Scientist: The target is the tellurite resistance protein TerB from Alphaproteobacteria: MSTISPETALVYTMVIVAASDEEMTDSELTRMTGLVGYLPAFKNYNVERLRADTESCIEILSSEEGLDAVFGLIEESVSESHFDLIYAIACEVAASDGALSQEELRLLEMFRHYFAIDRLTAAAIERGIAARQKTLPSDI

The starting minibinder has 67 residues: MDEEEEEDEEDEELLAEYQRTLNRGFSEAAREIKENGGDVDEETLRKALGSIFKSTTADFERKKRER

A model of the two together, with the target as the first chain:
């Protein structure tokens, strides 16, 4: 099989970002499950497949040229008009714990380069997601 | 010569090297786990990938500072 479904491509995007952290946090797992349940793109996706699709992505990543293969599968499975969705999902998962790690920063840079996300679009996505992650200060 | 353009080109080359190093590290780590008779389940692979991300990123940040 040389392609995957578009929904699986979105899952692979989330998995790559989560894999950059040696310890997946409950926040990241909750965010991934939440995104699958919320986004219109997952309307027909069976959430029970999330574990299997995650395992498949990890297996591919571990193969020869695996990272290139996963990026290629994502690119082949999603139209160019949805590359900004790929980037937005990557940012949502990366931001789930608050501060971005250096690993997450480099990985997002790779996504921007691979999918040719222009700087203005990337900044708009990043800023919008950062705004959504803000907490309200405690009353004093 | 525009200093910003030269820096962007060098950053792209460094990022490409970062990606190639990740690719090689992932496959080598998976191979080493198999050769040592280790458990090749998702959690073991995931921890190995995370470790490769961490070491490769540290090298990337060092090289970026040395430029």
């Amino acid at each position: 099989m040389s392609t995957i479904s578009p929904e699986t491509a979105l899952v692979y995007t989330m998995v790559i970002v989560a894999a950059s952290d040696e310890e997946m946090t409950d926040s990241e797992l909750t965010r991934m499950t939440g995104l699958v349940g919320y986004l219109p793109a997952f309307k027909n996706y069976n959430v029970e497949r999330l574990r299997a699709d995650t395992e498949s992505c990890i297996e591919i990543l571990s193969s020869e040229e695996g990272l290139d293969a996963v990026f290629g599968l994502i690119e082949e499975s999603v139209s160019e008009s949805h590359f900004d969705l790929i980037y937005a999902i990557a940012c949502e998962v990366a931001a789930s714990d608050g501060a971005l790690s250096q690993e997450e920063l480099r990985l997002l840079e790779m996504f921007r380069h691979y999918f040719a996300i222009d700087r203005l679009t990337a900044a708009a996505i990043e800023r919008g997601i950062a705004a959504r992650q803000k907490t309200l200060p405690s009353d004093i | 010569m525009d200093e910003e353009e030269e820096e962007d080109e060098e950053d792209e080359e460094l990022l490409a090297e970062y990606q190639r190093t990740l690719n090689r590290g992932f496959s080598e780590a998976a191979r080493e786990i198999k050769e040592n008779g280790g458990d090749v389940d998702e959690e073991t692979l995931r921890k190995a990938l995370g470790s490769i991300f961490k070491s490769t990123t540290a090298d990337f940040e060092r090289k970026k500072r040395e430029r």

Where does it sit?

Colleague: The structures are modelled, and their binding effects are computed rather than measured. Binder helix 1 lays L15, Y18 and L22 against target M110, while N23 hydrogen-bonds to the target backbone from G66 to D68. Helix 2 sets L45 and L49 against target I58, and F53 against target A19, S20 and L107.

Scientist: Each trial is compared with the best design so far, the reference. What do the binder swaps E12D and A30I do?

Colleague: They are expected to hurt. In helix 1, D12 gains a hydrogen bond to target H113 and I30 rests on target S62, but binder F26 loses its packing on target L61. That loss may outweigh the gains.

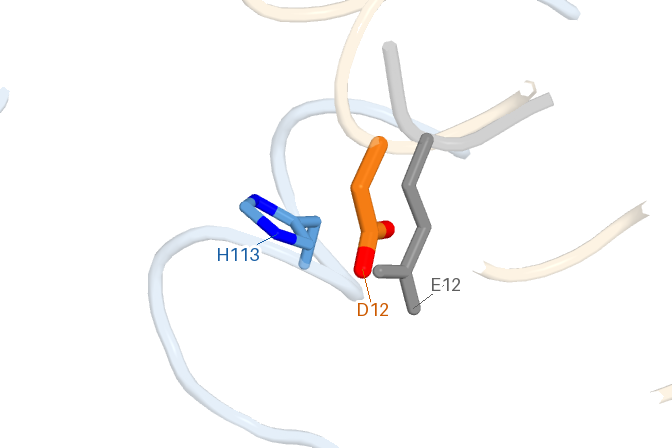
E12D beside target H113, with the old side chain gray, the new one orange and target residues blue. These views use one predicted model apiece and draw its polar contacts as dashes; only those that persist from model to model count as bonds in the text.

Scientist: What about E42K and T57S in helix 2?

Colleague: The pair is predicted to be deleterious. K42 replaces a repulsion from target E55 with a salt bridge to target E59, and S57 keeps threonine's contacts. However, binder K54 loses its bridge to target E22, a possible cost.

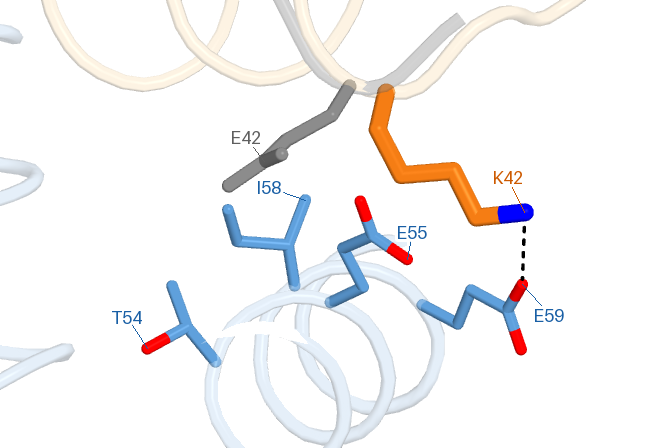
E42K with target T54, E55, I58 and E59.

Scientist: And N23L with R46S?

Colleague: They are predicted to destabilize the complex greatly, and no reliable pose emerges. Leucine cannot make N23's side-chain hydrogen bonds, and serine is probably too short to reach target M24 as R46 does. Either could be responsible.

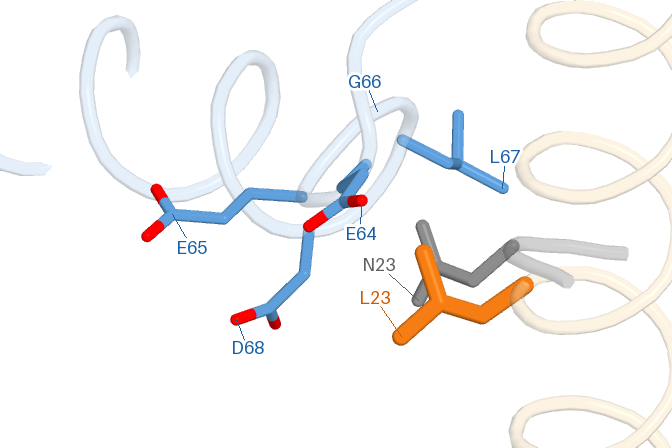
N23L beside target E64 through D68.

Scientist: How do L22V and L45N fare?

Colleague: These swaps are expected to hurt badly, leaving the binder's placement uncertain. L22 normally covers target L67 and M110, and L45 covers target I58 and S62. Shortening one and making the other polar plausibly weakens hydrophobic packing on both helices.

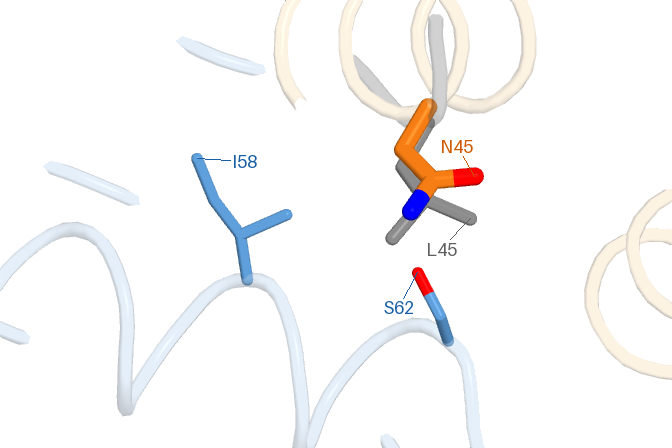
L45N with target I58 and S62.

Scientist: What happens with F26D and F53L?

Colleague: The prediction is strongly deleterious, with no dependable structure. Both rings go, one from target L61 and the other from target A19, S20 and L107. A charge and a smaller side chain probably cover those surfaces poorly.

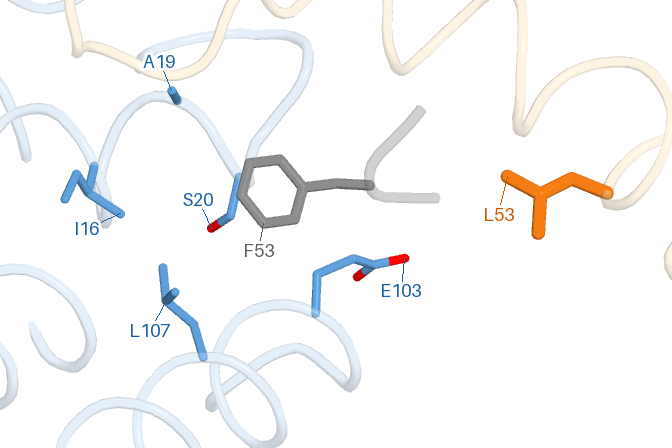
F53L laid onto the earlier design's pose, near target I16, A19, S20, E103 and L107.

Scientist: And L15R with T57S?

Colleague: That trial is expected to hurt greatly, and its pose is unresolved. L15 lies against target E109, M110 and H113, where arginine may be awkward to bury. T57S also appears in an earlier losing pair, so it may contribute.

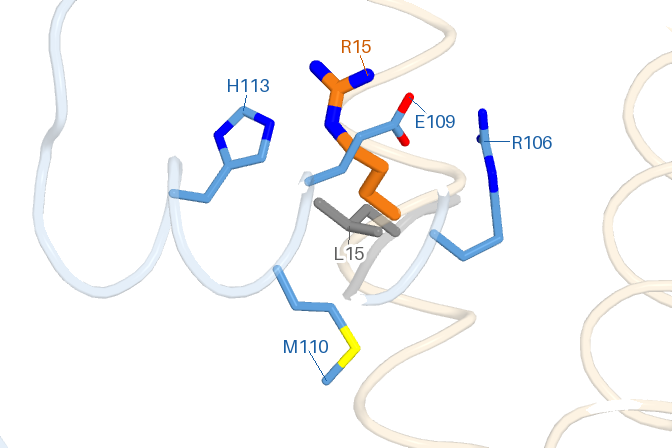
L15R with target R106, E109, M110 and H113.

Scientist: What about two histidines, F26H and K47H?

Colleague: They are predicted to destabilize the complex sharply. H47 gains a hydrogen bond to the backbone of target E22, but binder K54 loses its bridge there, and H26 only grazes target L61. The smaller, more polar ring seems a poor substitute for phenylalanine.

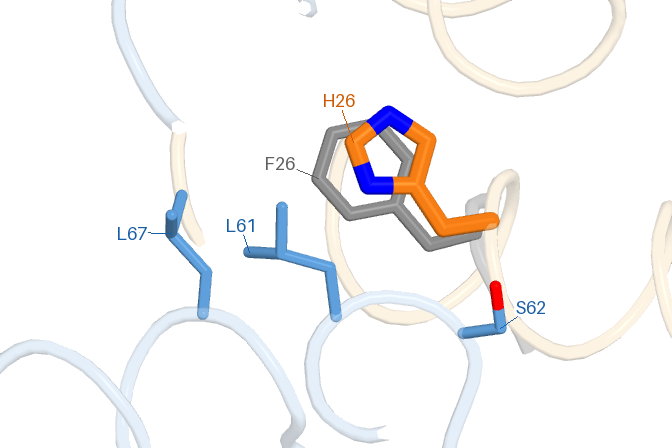
F26H with target L61, S62 and L67.

Scientist: Near the binder's end, what do E61L and K64S do?

Colleague: They are expected to hurt. S64 removes a positive charge near target R106, but the leucine trades a salt bridge with R106 for packing on target Q102. Binder D8 also loses its bridge to target R119. The bridges may matter more than the relieved repulsion.

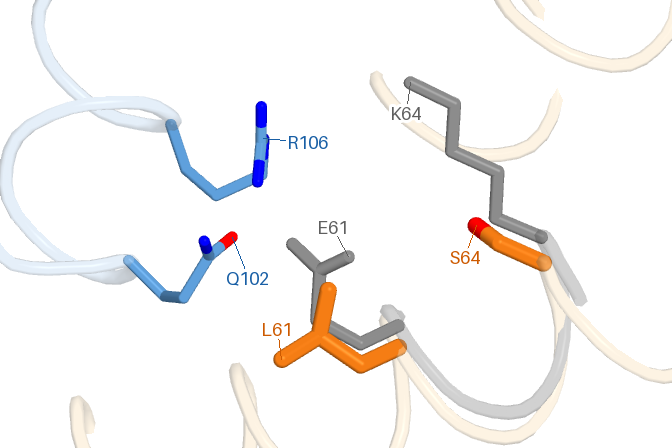
E61L and K64S with target Q102 and R106.

Scientist: How about E13R and E42A?

Colleague: The pair is predicted to be beneficial and enters the reference. A42 still rests on target E55 without opposing its charge, and binder R46 gains a hydrogen bond to the backbone of target D21. R13 has no lasting contact, so reduced repulsion is the likelier explanation, though neither swap is tested alone.

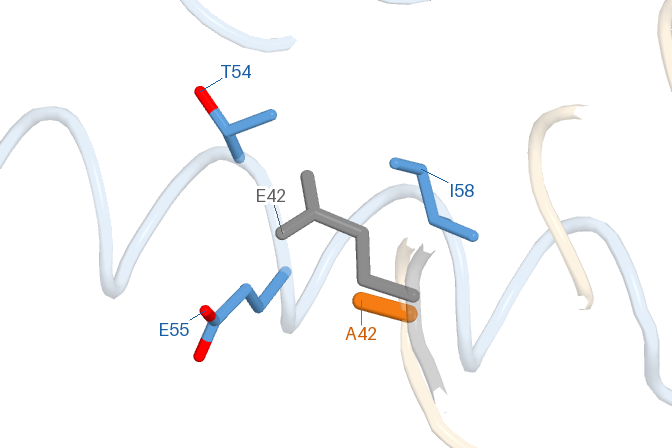
E42A with target T54, E55 and I58.

Scientist: And E43Q with F53D?

Colleague: They are expected to hurt severely, and the binder cannot be placed with confidence. E43 has no regular partner, so suspicion falls on exchanging F53's ring for a charge beside the target's nonpolar A19 and L107.

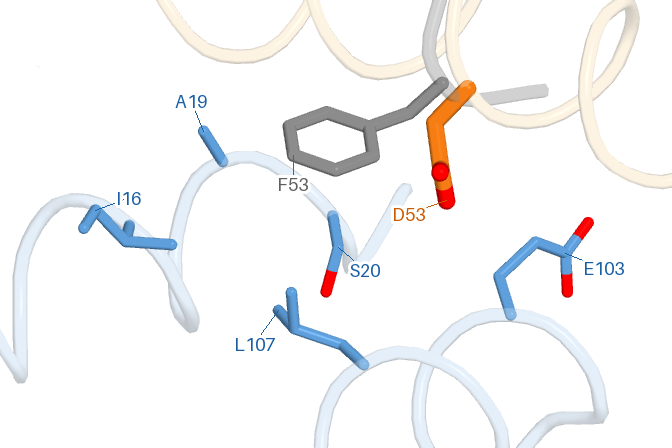
F53D with target I16, A19, S20, E103 and L107.

Scientist: What do E12L and E43K change?

Colleague: They are predicted to be neutral, so the reference stays. L12 leans on target H113 as the glutamate does, and binder position 43 makes no stable contact with either charge.

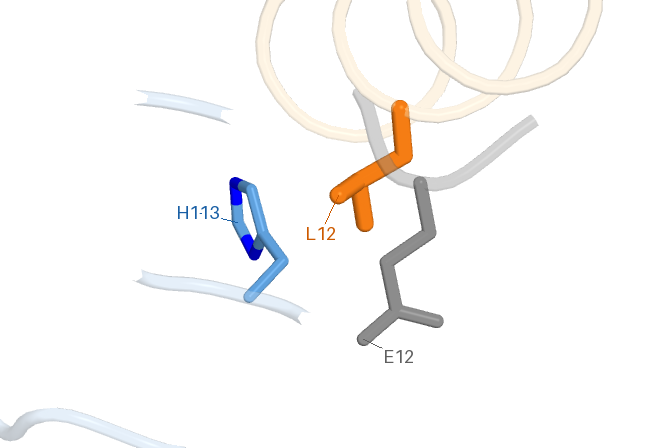
E12L beside target H113.

Scientist: What about E43A and F60Q?

Colleague: This trial is predicted to be strongly deleterious. Position 43 still has no partner, while Q60 scarcely reaches target R106, against which F60 lies. An aromatic face suits arginine's flat charged group, so losing it is the probable cause.

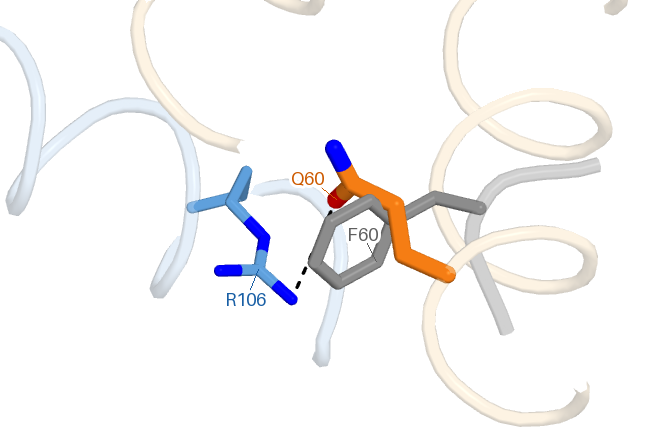
F60Q beside target R106, with the old binder laid onto the new pose.

Scientist: And two tyrosines, N23Y and G50Y?

Colleague: They are predicted to destabilize the complex greatly, with no trustworthy pose. Tyrosine is unlikely to reproduce N23's hydrogen bonds, and G50 lies just off target A19, S20 and E22, where a ring may not fit.

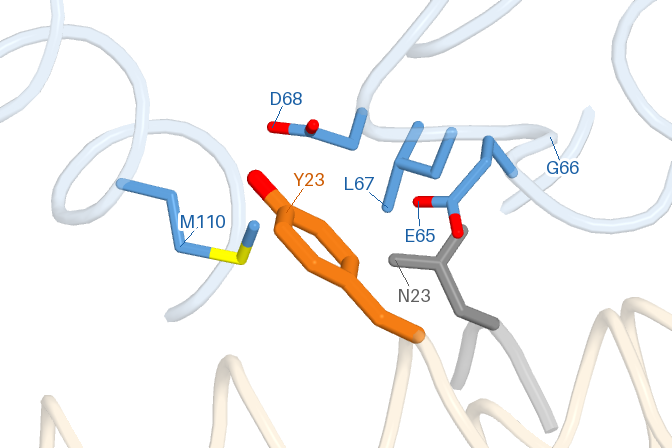
N23Y with target E65 through D68 and M110.

Scientist: How do A30V and K47Y fare?

Colleague: They are expected to hurt substantially. V30 meets target S62 and binder E61 picks up target Q102, while Y47, like lysine, merely brushes target E22. But binder N23 and F26 lose their packing on target L67 and L61, respectively. As with isoleucine, a branched residue at position 30 may displace helix 1.

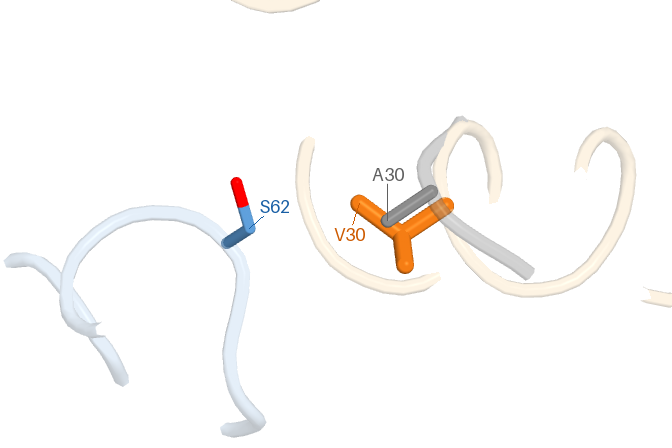
A30V beside target S62.

Scientist: What about L45D with G50D?

Colleague: The prediction is severely deleterious, and the bound arrangement is unclear. One aspartate replaces leucine against target I58, and the other would sit near the target's acidic D21 and E22. Both lost packing and repulsion are plausible.

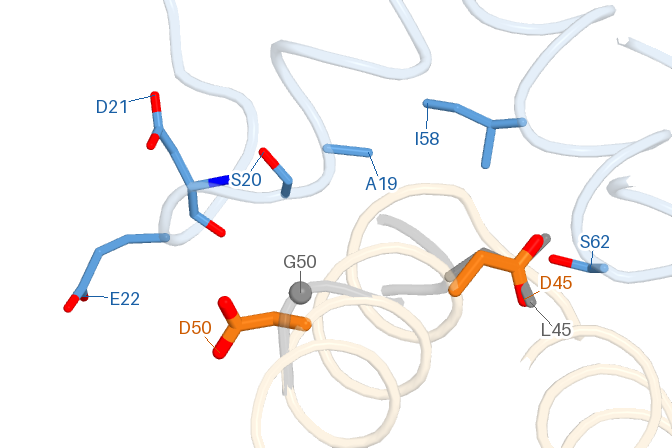
G50D and L45D with target A19 through E22, I58 and S62.

Scientist: And Q19R with N23Q?

Colleague: They are predicted to stabilize the complex, and both carry forward. R19 turns a hydrogen bond with target D68 into a salt bridge and reaches target Y114 as well as M110. Q23 gives up the bond to target G66 but keeps those to L67 and D68, and adds packing on D68. Together they seem to grip that aspartate better.

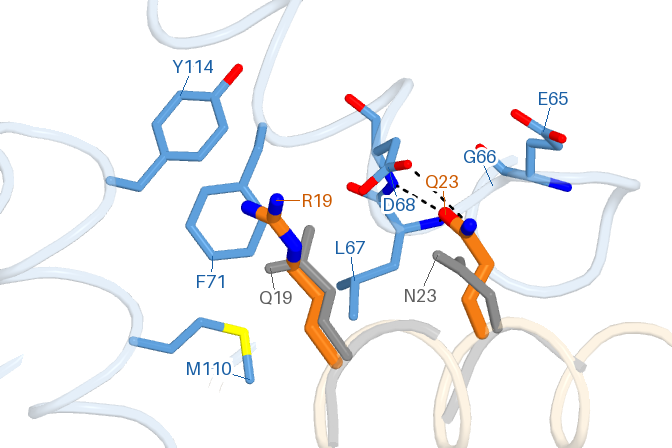
N23Q and Q19R with target E65 through D68, F71, M110 and Y114.

Scientist: What do R19L and R46Y do?

Colleague: They are expected to hurt greatly. Y46 hydrogen-bonds to the target backbone at A18 and A19 instead of D21. L19 lies against target L67 and M110 but cannot bridge to D68, and binder A30 leaves target S62. The missing bridge may be the main cost.

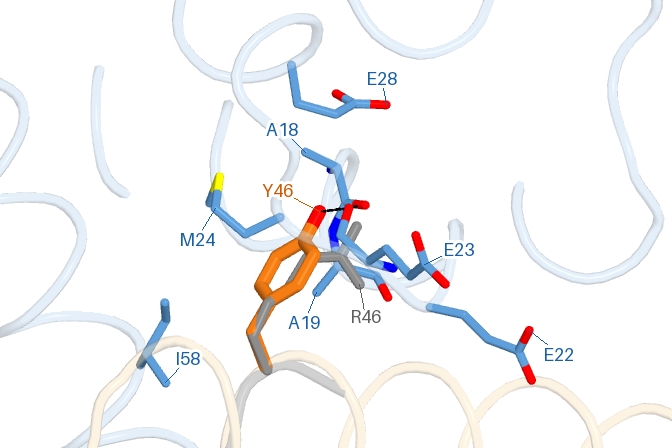
R46Y with target A18, A19, E22, E23, M24, E28 and I58.

Scientist: How about A30P and L49F?

Colleague: The pair is expected to help and joins the reference. Where L49 now contacts only target L61, F49 spans I58, L61 and S62, and binder A42 also reaches target I58. P30 keeps alanine's contact with target S62. Fuller hydrophobic coverage may explain the gain, but the contacts do not reveal proline's share.

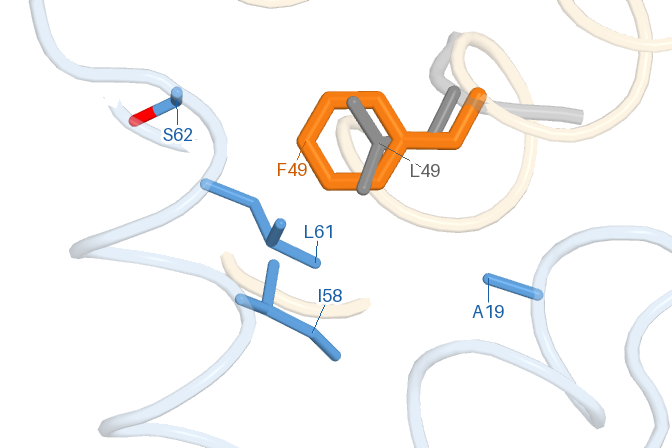
L49F with target A19, I58, L61 and S62.

Scientist: Which design is best overall?

Colleague: The one carrying E13R, Q19R, N23Q, A30P, E42A and L49F, which has a confidently modelled interface and is predicted to bind far better than the start: MDEEEEEDEEDERLLAEYRRTLQRGFSEAPREIKENGGDVDAETLRKAFGSIFKSTTADFERKKRER

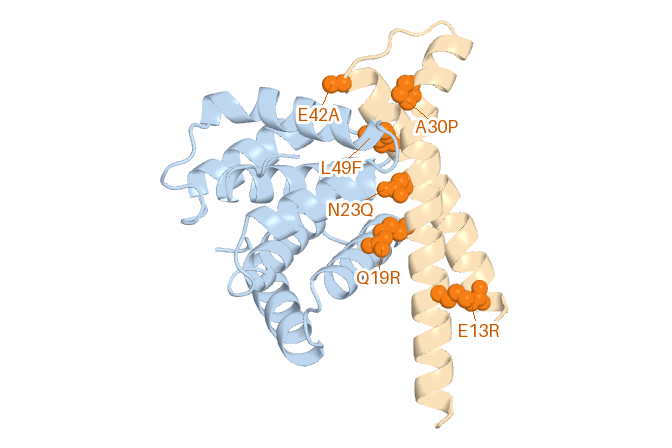
The final complex, with the target pale blue, the binder pale orange and side chains that differ from the start as orange spheres.

Scientist: What does this target want from a binder?

Colleague: The swaps come in pairs, so individual preferences are inferred. The predictions favor a hydrophobic binder face, with leucines at 15, 22 and 45 and phenylalanines at 26, 49 and 53. They favor arginine at 19 for target D68, an amide at 23 for the nearby backbone, and binder F60 and E61 against target R106. Alanine suits position 42 beside target E55, while 43 makes no lasting contact.

They disfavor charged or polar replacements on the hydrophobic face, leucine or tyrosine at 23, and bulk or negative charge in place of binder G50. At position 30, they favor alanine or proline over valine or isoleucine, keeping binder F26 against target L61.